Client: How does a nanobody grip a mostly helical patch where small alanines sit among charged side chains? The target is a putative polyketide cyclase from Streptomyces.

Target sequence: MYQNLIVARMDPAEADSVAKIFAESDASDLPHRIGVSRRTLWRFHDLYFHLVEGEEDITPNLYRARSHPLYEDIHVKLARHIRPYDPAWSEPKDAMASPFYTWENRR

Starting nanobody: QVQLVESGGALVQPGGSLRLSCAASGFTSGGYIARWYRQAPGKEREWVAGMSGAYGVKSYEDSVKGRFTISRDDARNTVYLQMNSLKPEDTAVYYCNVKDDGNYWGQGTQVTVSS

Co-folded model of the target and the binder:
């Protein structure tokens, strides 16, 4: 299972609005086109964390989906609630956290 | 093992209506996502409609908005697609898709719209 962690800013009071926007999009074909198996949204103060899990790295399919109407729709809706963590943001991977330690319990 | 069985597909004239059903087993909560897809001969499978479990939000492909309605009956573990004002372009095999921890597909039901 591959993971992508997206970090941005959000007023925590807007979490329900953001969840509804994703619920609408997740009922569409967009998660299948990108290869999303699970999506979890977290808030902490003014921070927004978005964990995406898939059987493969979702990044290539995410970039291909950027021109699809379903992607454009959710992108526009989310822009009212989610702001870049870094003002220099220009593309999806600019918001993706880098893993720097992993541990698995092996037997 | 979860199984999905679609039914209700038929031959209808343009302007007619059909209701498709997708009976599911093994789901005990309203958290699952339900979707309908369709595939016409020689074409890729395309998404038609979906319904979130968590918030009850419905979503539709543009060409079916106002004509098709997705719904579900949790007591019967059944997902529906009400199709009104049917057009020849709606001719396809319709597939039910249900997603929770797993991702499940039915075998499809044929809808044919022709004069």

Consultant: It has to cover the alanines while giving nearby polar groups suitable partners. All structures and binding effects here are computed, and none is measured. Numbering runs sequentially along each chain, without an antibody scheme.

Client: What does the binder mutation Y55->F do?

Consultant: It is predicted to impair binding. Y55, in CDR2, lies against target A19, K20 and A23, while the phenylalanine variant has no reliable placement. Only the hydroxyl is removed, so it seems to matter, though the starting contacts don't show why.

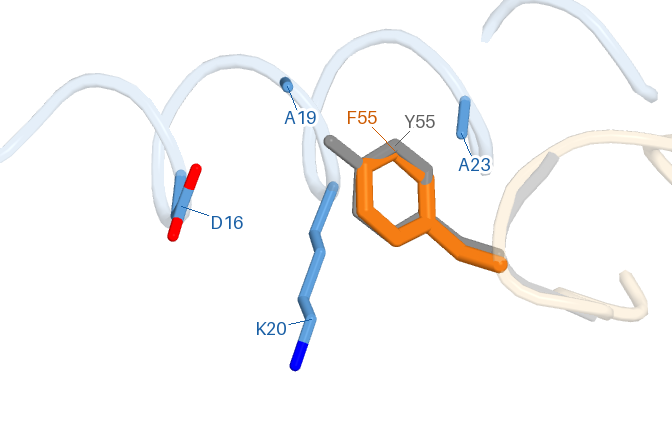
Y55->F near target D16, A19, K20 and A23, with the old side chain gray, the new one orange and target residues blue. These views use one predicted model apiece and draw its polar contacts as dashes; the discussion ignores those that don't recur across predictions.

Client: And G50->T/Y55->K?

Consultant: This is a much poorer predicted binder, with no dependable pose. Threonine adds bulk where CDR2's G50 grazes target A27, and lysine replaces a ring with a positive charge near target K20. Either could be responsible.

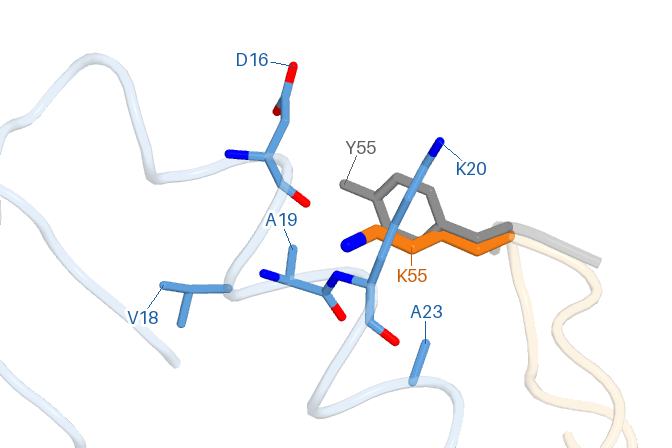
Y55->K laid onto the earlier pose, near target D16, A19, K20 and A23.

Client: What about R35->F/G50->F?

Consultant: The pair is predicted to be severely damaging, and its placement is uncertain. R35, in CDR1, hydrogen-bonds to the backbone of target D26 and S28 and touches A27. Phenylalanine cannot make those bonds, and a second ring at 50 may crowd A27.

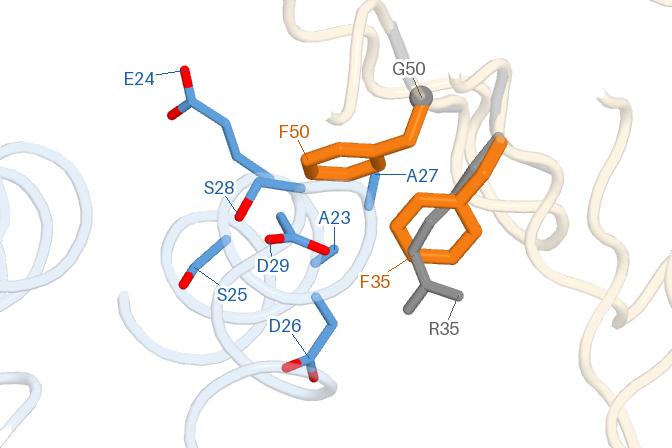
R35->F/G50->F laid onto the earlier pose, beside target A23 through D29.

Client: How does D101->E fare?

Consultant: It is predicted to be neutral. D101, in CDR3, forms a salt bridge with target R38, whereas the longer glutamate finds no lasting partner. That bridge appears dispensable, and the starting design remains the running best.

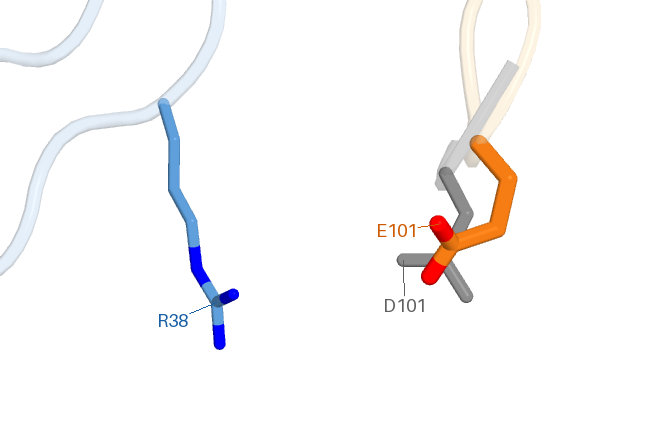
D101->E near target R38.

Client: And K99->D?

Consultant: This variant is predicted to bind much more tightly and becomes the running best. CDR3's K99 hydrogen-bonds to the backbone of target S37, but aspartate bonds to target H32 instead. Binder R35 and framework Y37 also gain hydrogen bonds to H32, and R35 rests against it. The short carboxylate probably suits histidine as an acceptor and helps gather these side chains around it.

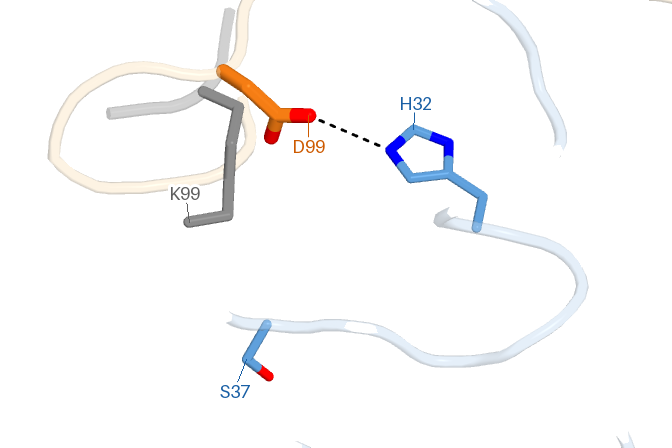
K99->D with target H32 and S37.

Client: What happens with A34->M/N97->T?

Consultant: It is a poorer predicted binder than the running best. CDR1 position 34 makes no stable target contact either way, and threonine loses the faint touch of CDR3's N97 on target H32. Binder S59 gains contact with target A27. These small shifts don't explain the decline.

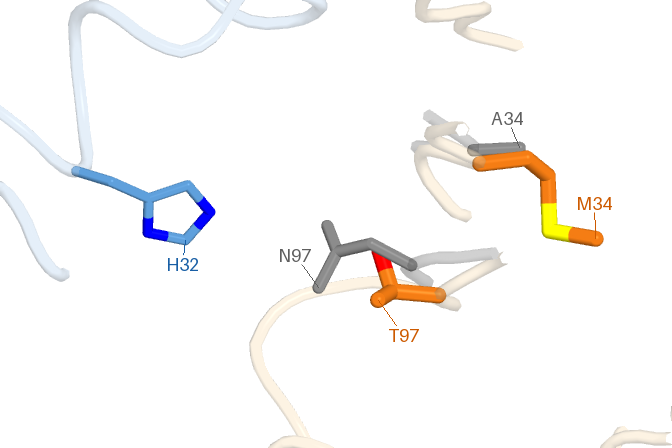
A34->M/N97->T with target H32.

Client: What about Y55->R?

Consultant: It is predicted to be strongly deleterious, leaving no trustworthy pose. Tyrosine covers target A19 and K20, and a flexible, positive side chain is plausibly a poor substitute beside that lysine.

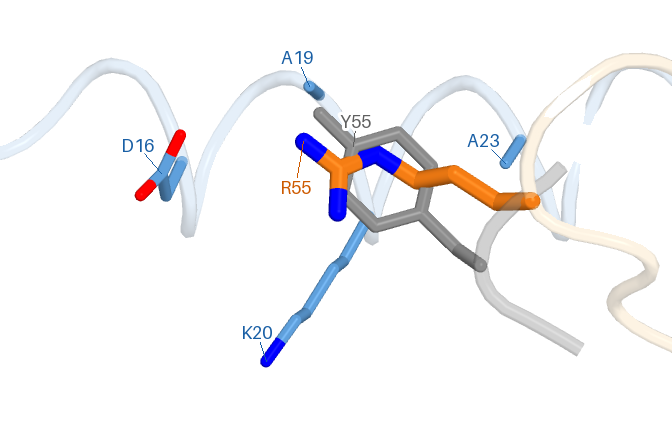
Y55->R near target D16, A19, K20 and A23.

Client: And R35->F alone?

Consultant: The variant is predicted to bind far more weakly and cannot be placed with confidence. In the running best, R35 hydrogen-bonds to the backbone of target D26, A27 and S28, and to H32. A ring supplies none of these bonds, which suggests that arginine's several donors anchor the interface.

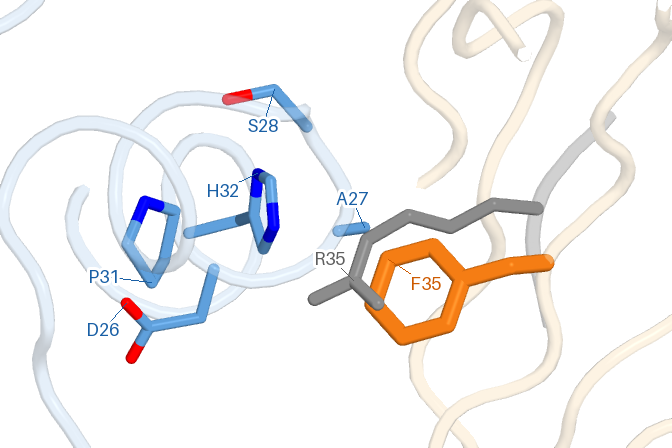
R35->F among target D26, A27, S28, P31 and H32.

Client: How about Y55->P/S59->I?

Consultant: Together they are predicted to impair binding greatly, and the pose is unresolved. Proline removes the ring from target A19 and K20 and constrains CDR2. Isoleucine puts a branched hydrocarbon where S59, also in CDR2, meets the acidic target E24. Their effects can't be separated.

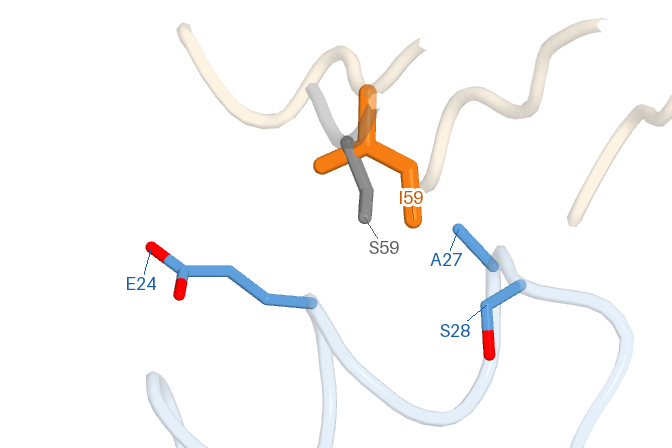
S59->I near target E24, A27 and S28.

Client: And Y55->T/N103->R?

Consultant: That combination is predicted to be damaging. Threonine loses tyrosine's contacts with target A19 and K20, and arginine loses the light touch of CDR3's N103 on target H32. Binder I33 leaves target D26 and A27, and framework W47 loses its bond to the A27 backbone. New hydrogen bonds, from binder S59 to the target E24 backbone and from the binder D100 backbone to H32, apparently don't compensate.

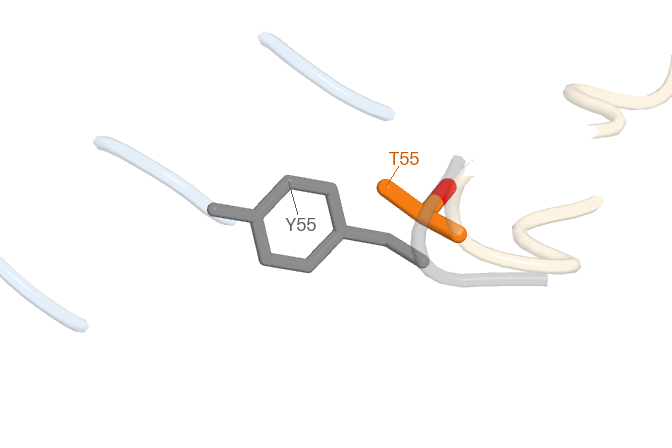
Y55->T, with the old binder laid onto the new pose and no target residue close enough to draw.

Client: What does N103->R do by itself?

Consultant: It is predicted to bind more weakly than the running best. Arginine again finds no steady partner. Binder S59 bonds to the target E24 backbone, but binder I33 loses target D26 and binder V57 loses target K20, suggesting a shifted fit. So the previous decline can't be assigned simply to threonine.

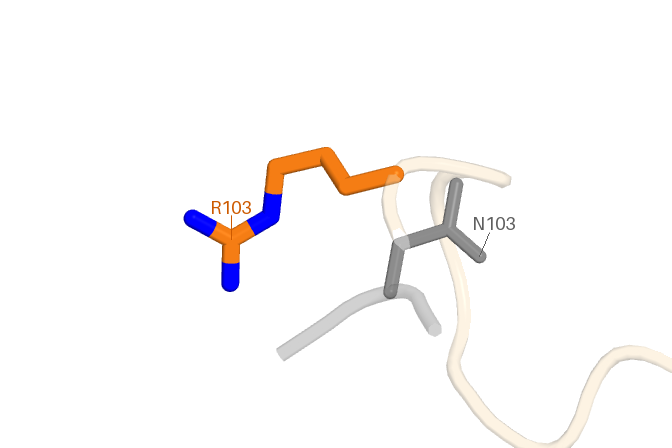
N103->R, with the old binder laid onto the new pose and no target residue near enough to show.

Client: What about V57->F/N103->D?

Consultant: This is a far poorer predicted binder, with no settled pose. V57, in CDR2, sits against target K20, A23 and E24, where a ring may be too large. Aspartate adds a charge near target H32 and could also contribute.

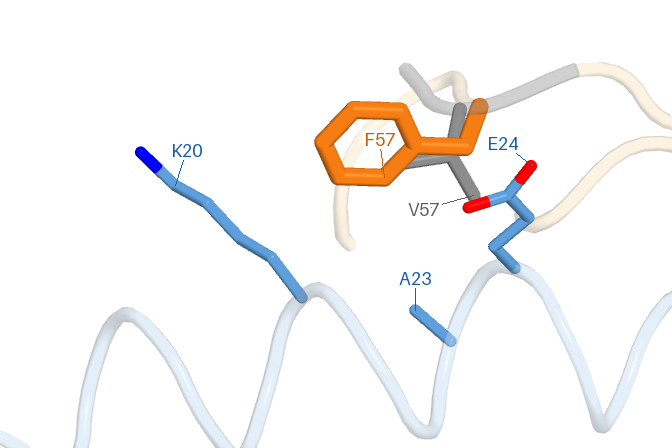
V57->F against target K20, A23 and E24.

Client: And S52->N/D101->E?

Consultant: The pair is predicted to be beneficial and becomes the running best. CDR2's S52 only brushes target A23 and A27, while asparagine rests on A23 and hydrogen-bonds to its backbone. Binder Y55 also gains a hydrogen bond to target D16. Position 101 has no lasting contact before or after, and D101->E was neutral earlier, so the longer reach of asparagine is the likelier cause.

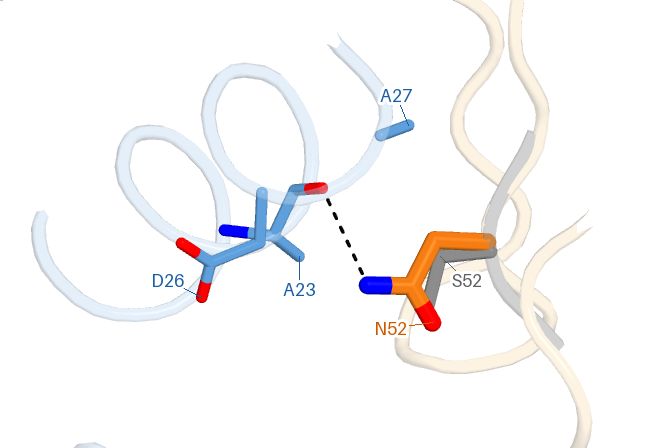
S52->N beside target A23, D26 and A27.

Client: How does V57->S/N103->S fare?

Consultant: It is predicted to improve binding, and both mutations join the running best. S57 keeps contact with target A23 and E24 but releases K20, while S103 skims target H32 as asparagine did. Binder S59 gains target A27, as binder I33 and R35 lose it. A small polar residue may suit the surroundings of E24, but the contacts don't clearly explain the gain or credit either mutation.

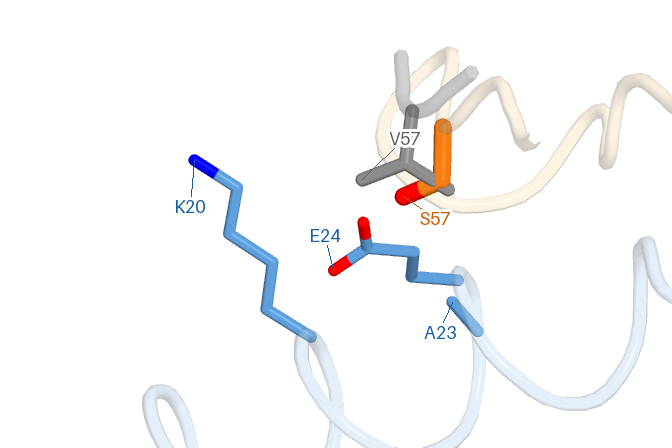
V57->S beside target K20, A23 and E24.

Client: And D99->R/S103->N?

Consultant: The variant is predicted to be highly deleterious. Arginine abandons target H32 for the S37 backbone, as lysine did, and binder R35 and Y37 lose H32 too. N103 has no steady contact, and binder S59 picks up target S28. This mirrors K99->D in reverse, so position 99 is probably the main cause.

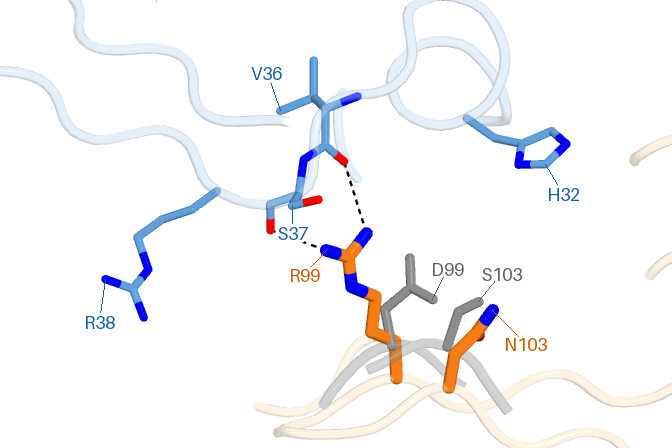
D99->R/S103->N with target H32, V36, S37 and R38.

Client: What about R35->K/N52->L?

Consultant: It is predicted to bind much more weakly, without a credible pose. Lysine keeps the charge but probably cannot span target D26, S28 and H32 as arginine does. Leucine's side chain cannot make asparagine's bond to the target A23 backbone. Either loss may matter.

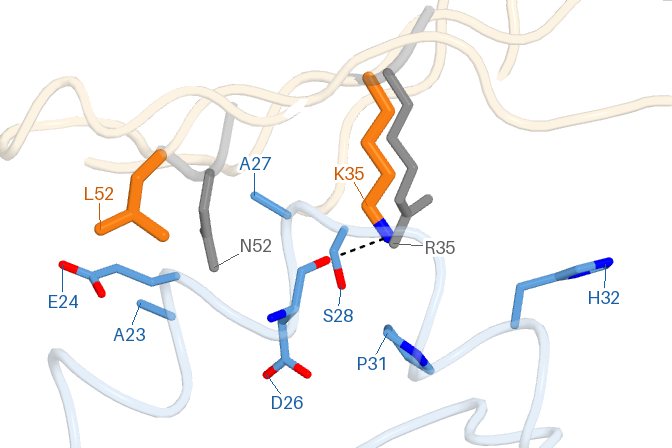
R35->K/N52->L near target A23, E24, D26, S28 and H32.

Client: Which design is best overall?

Consultant: The one carrying S52->N/V57->S/K99->D/D101->E/N103->S. It is a far better predicted binder than the start, and its interface is modelled with confidence.

Final nanobody: QVQLVESGGALVQPGGSLRLSCAASGFTSGGYIARWYRQAPGKEREWVAGMNGAYGSKSYEDSVKGRFTISRDDARNTVYLQMNSLKPEDTAVYYCNVDDEGSYWGQGTQVTVSS

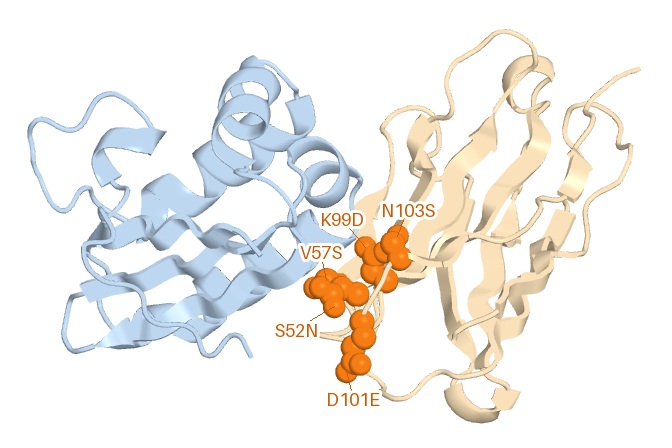
The final complex, with the target pale blue, the binder pale orange and side chains that differ from the start as orange spheres.

Client: So what does this target want from a binder?

Consultant: The predictions favor a hydrogen-bonding cluster around target H32, made of binder D99, R35 and Y37. Position 99 does best with a short acid, and 35 with arginine, which also reaches the backbone of target D26 and S28. Binder I33 against target D26, Y37 bonded to D29 and W47 bonded to the A27 backbone support this core, though no variant changes them.

Along the helix, they favor tyrosine at binder 55 over target A19 and K20, asparagine at 52 for the A23 backbone, and, less certainly, small serines at 57 and 59. They argue against long positive side chains at 55, 99 and 103, and phenylalanine at 35 or 55. Extra bulk at 50, 57 or 59 is also suspect, though it appears only alongside other mutations.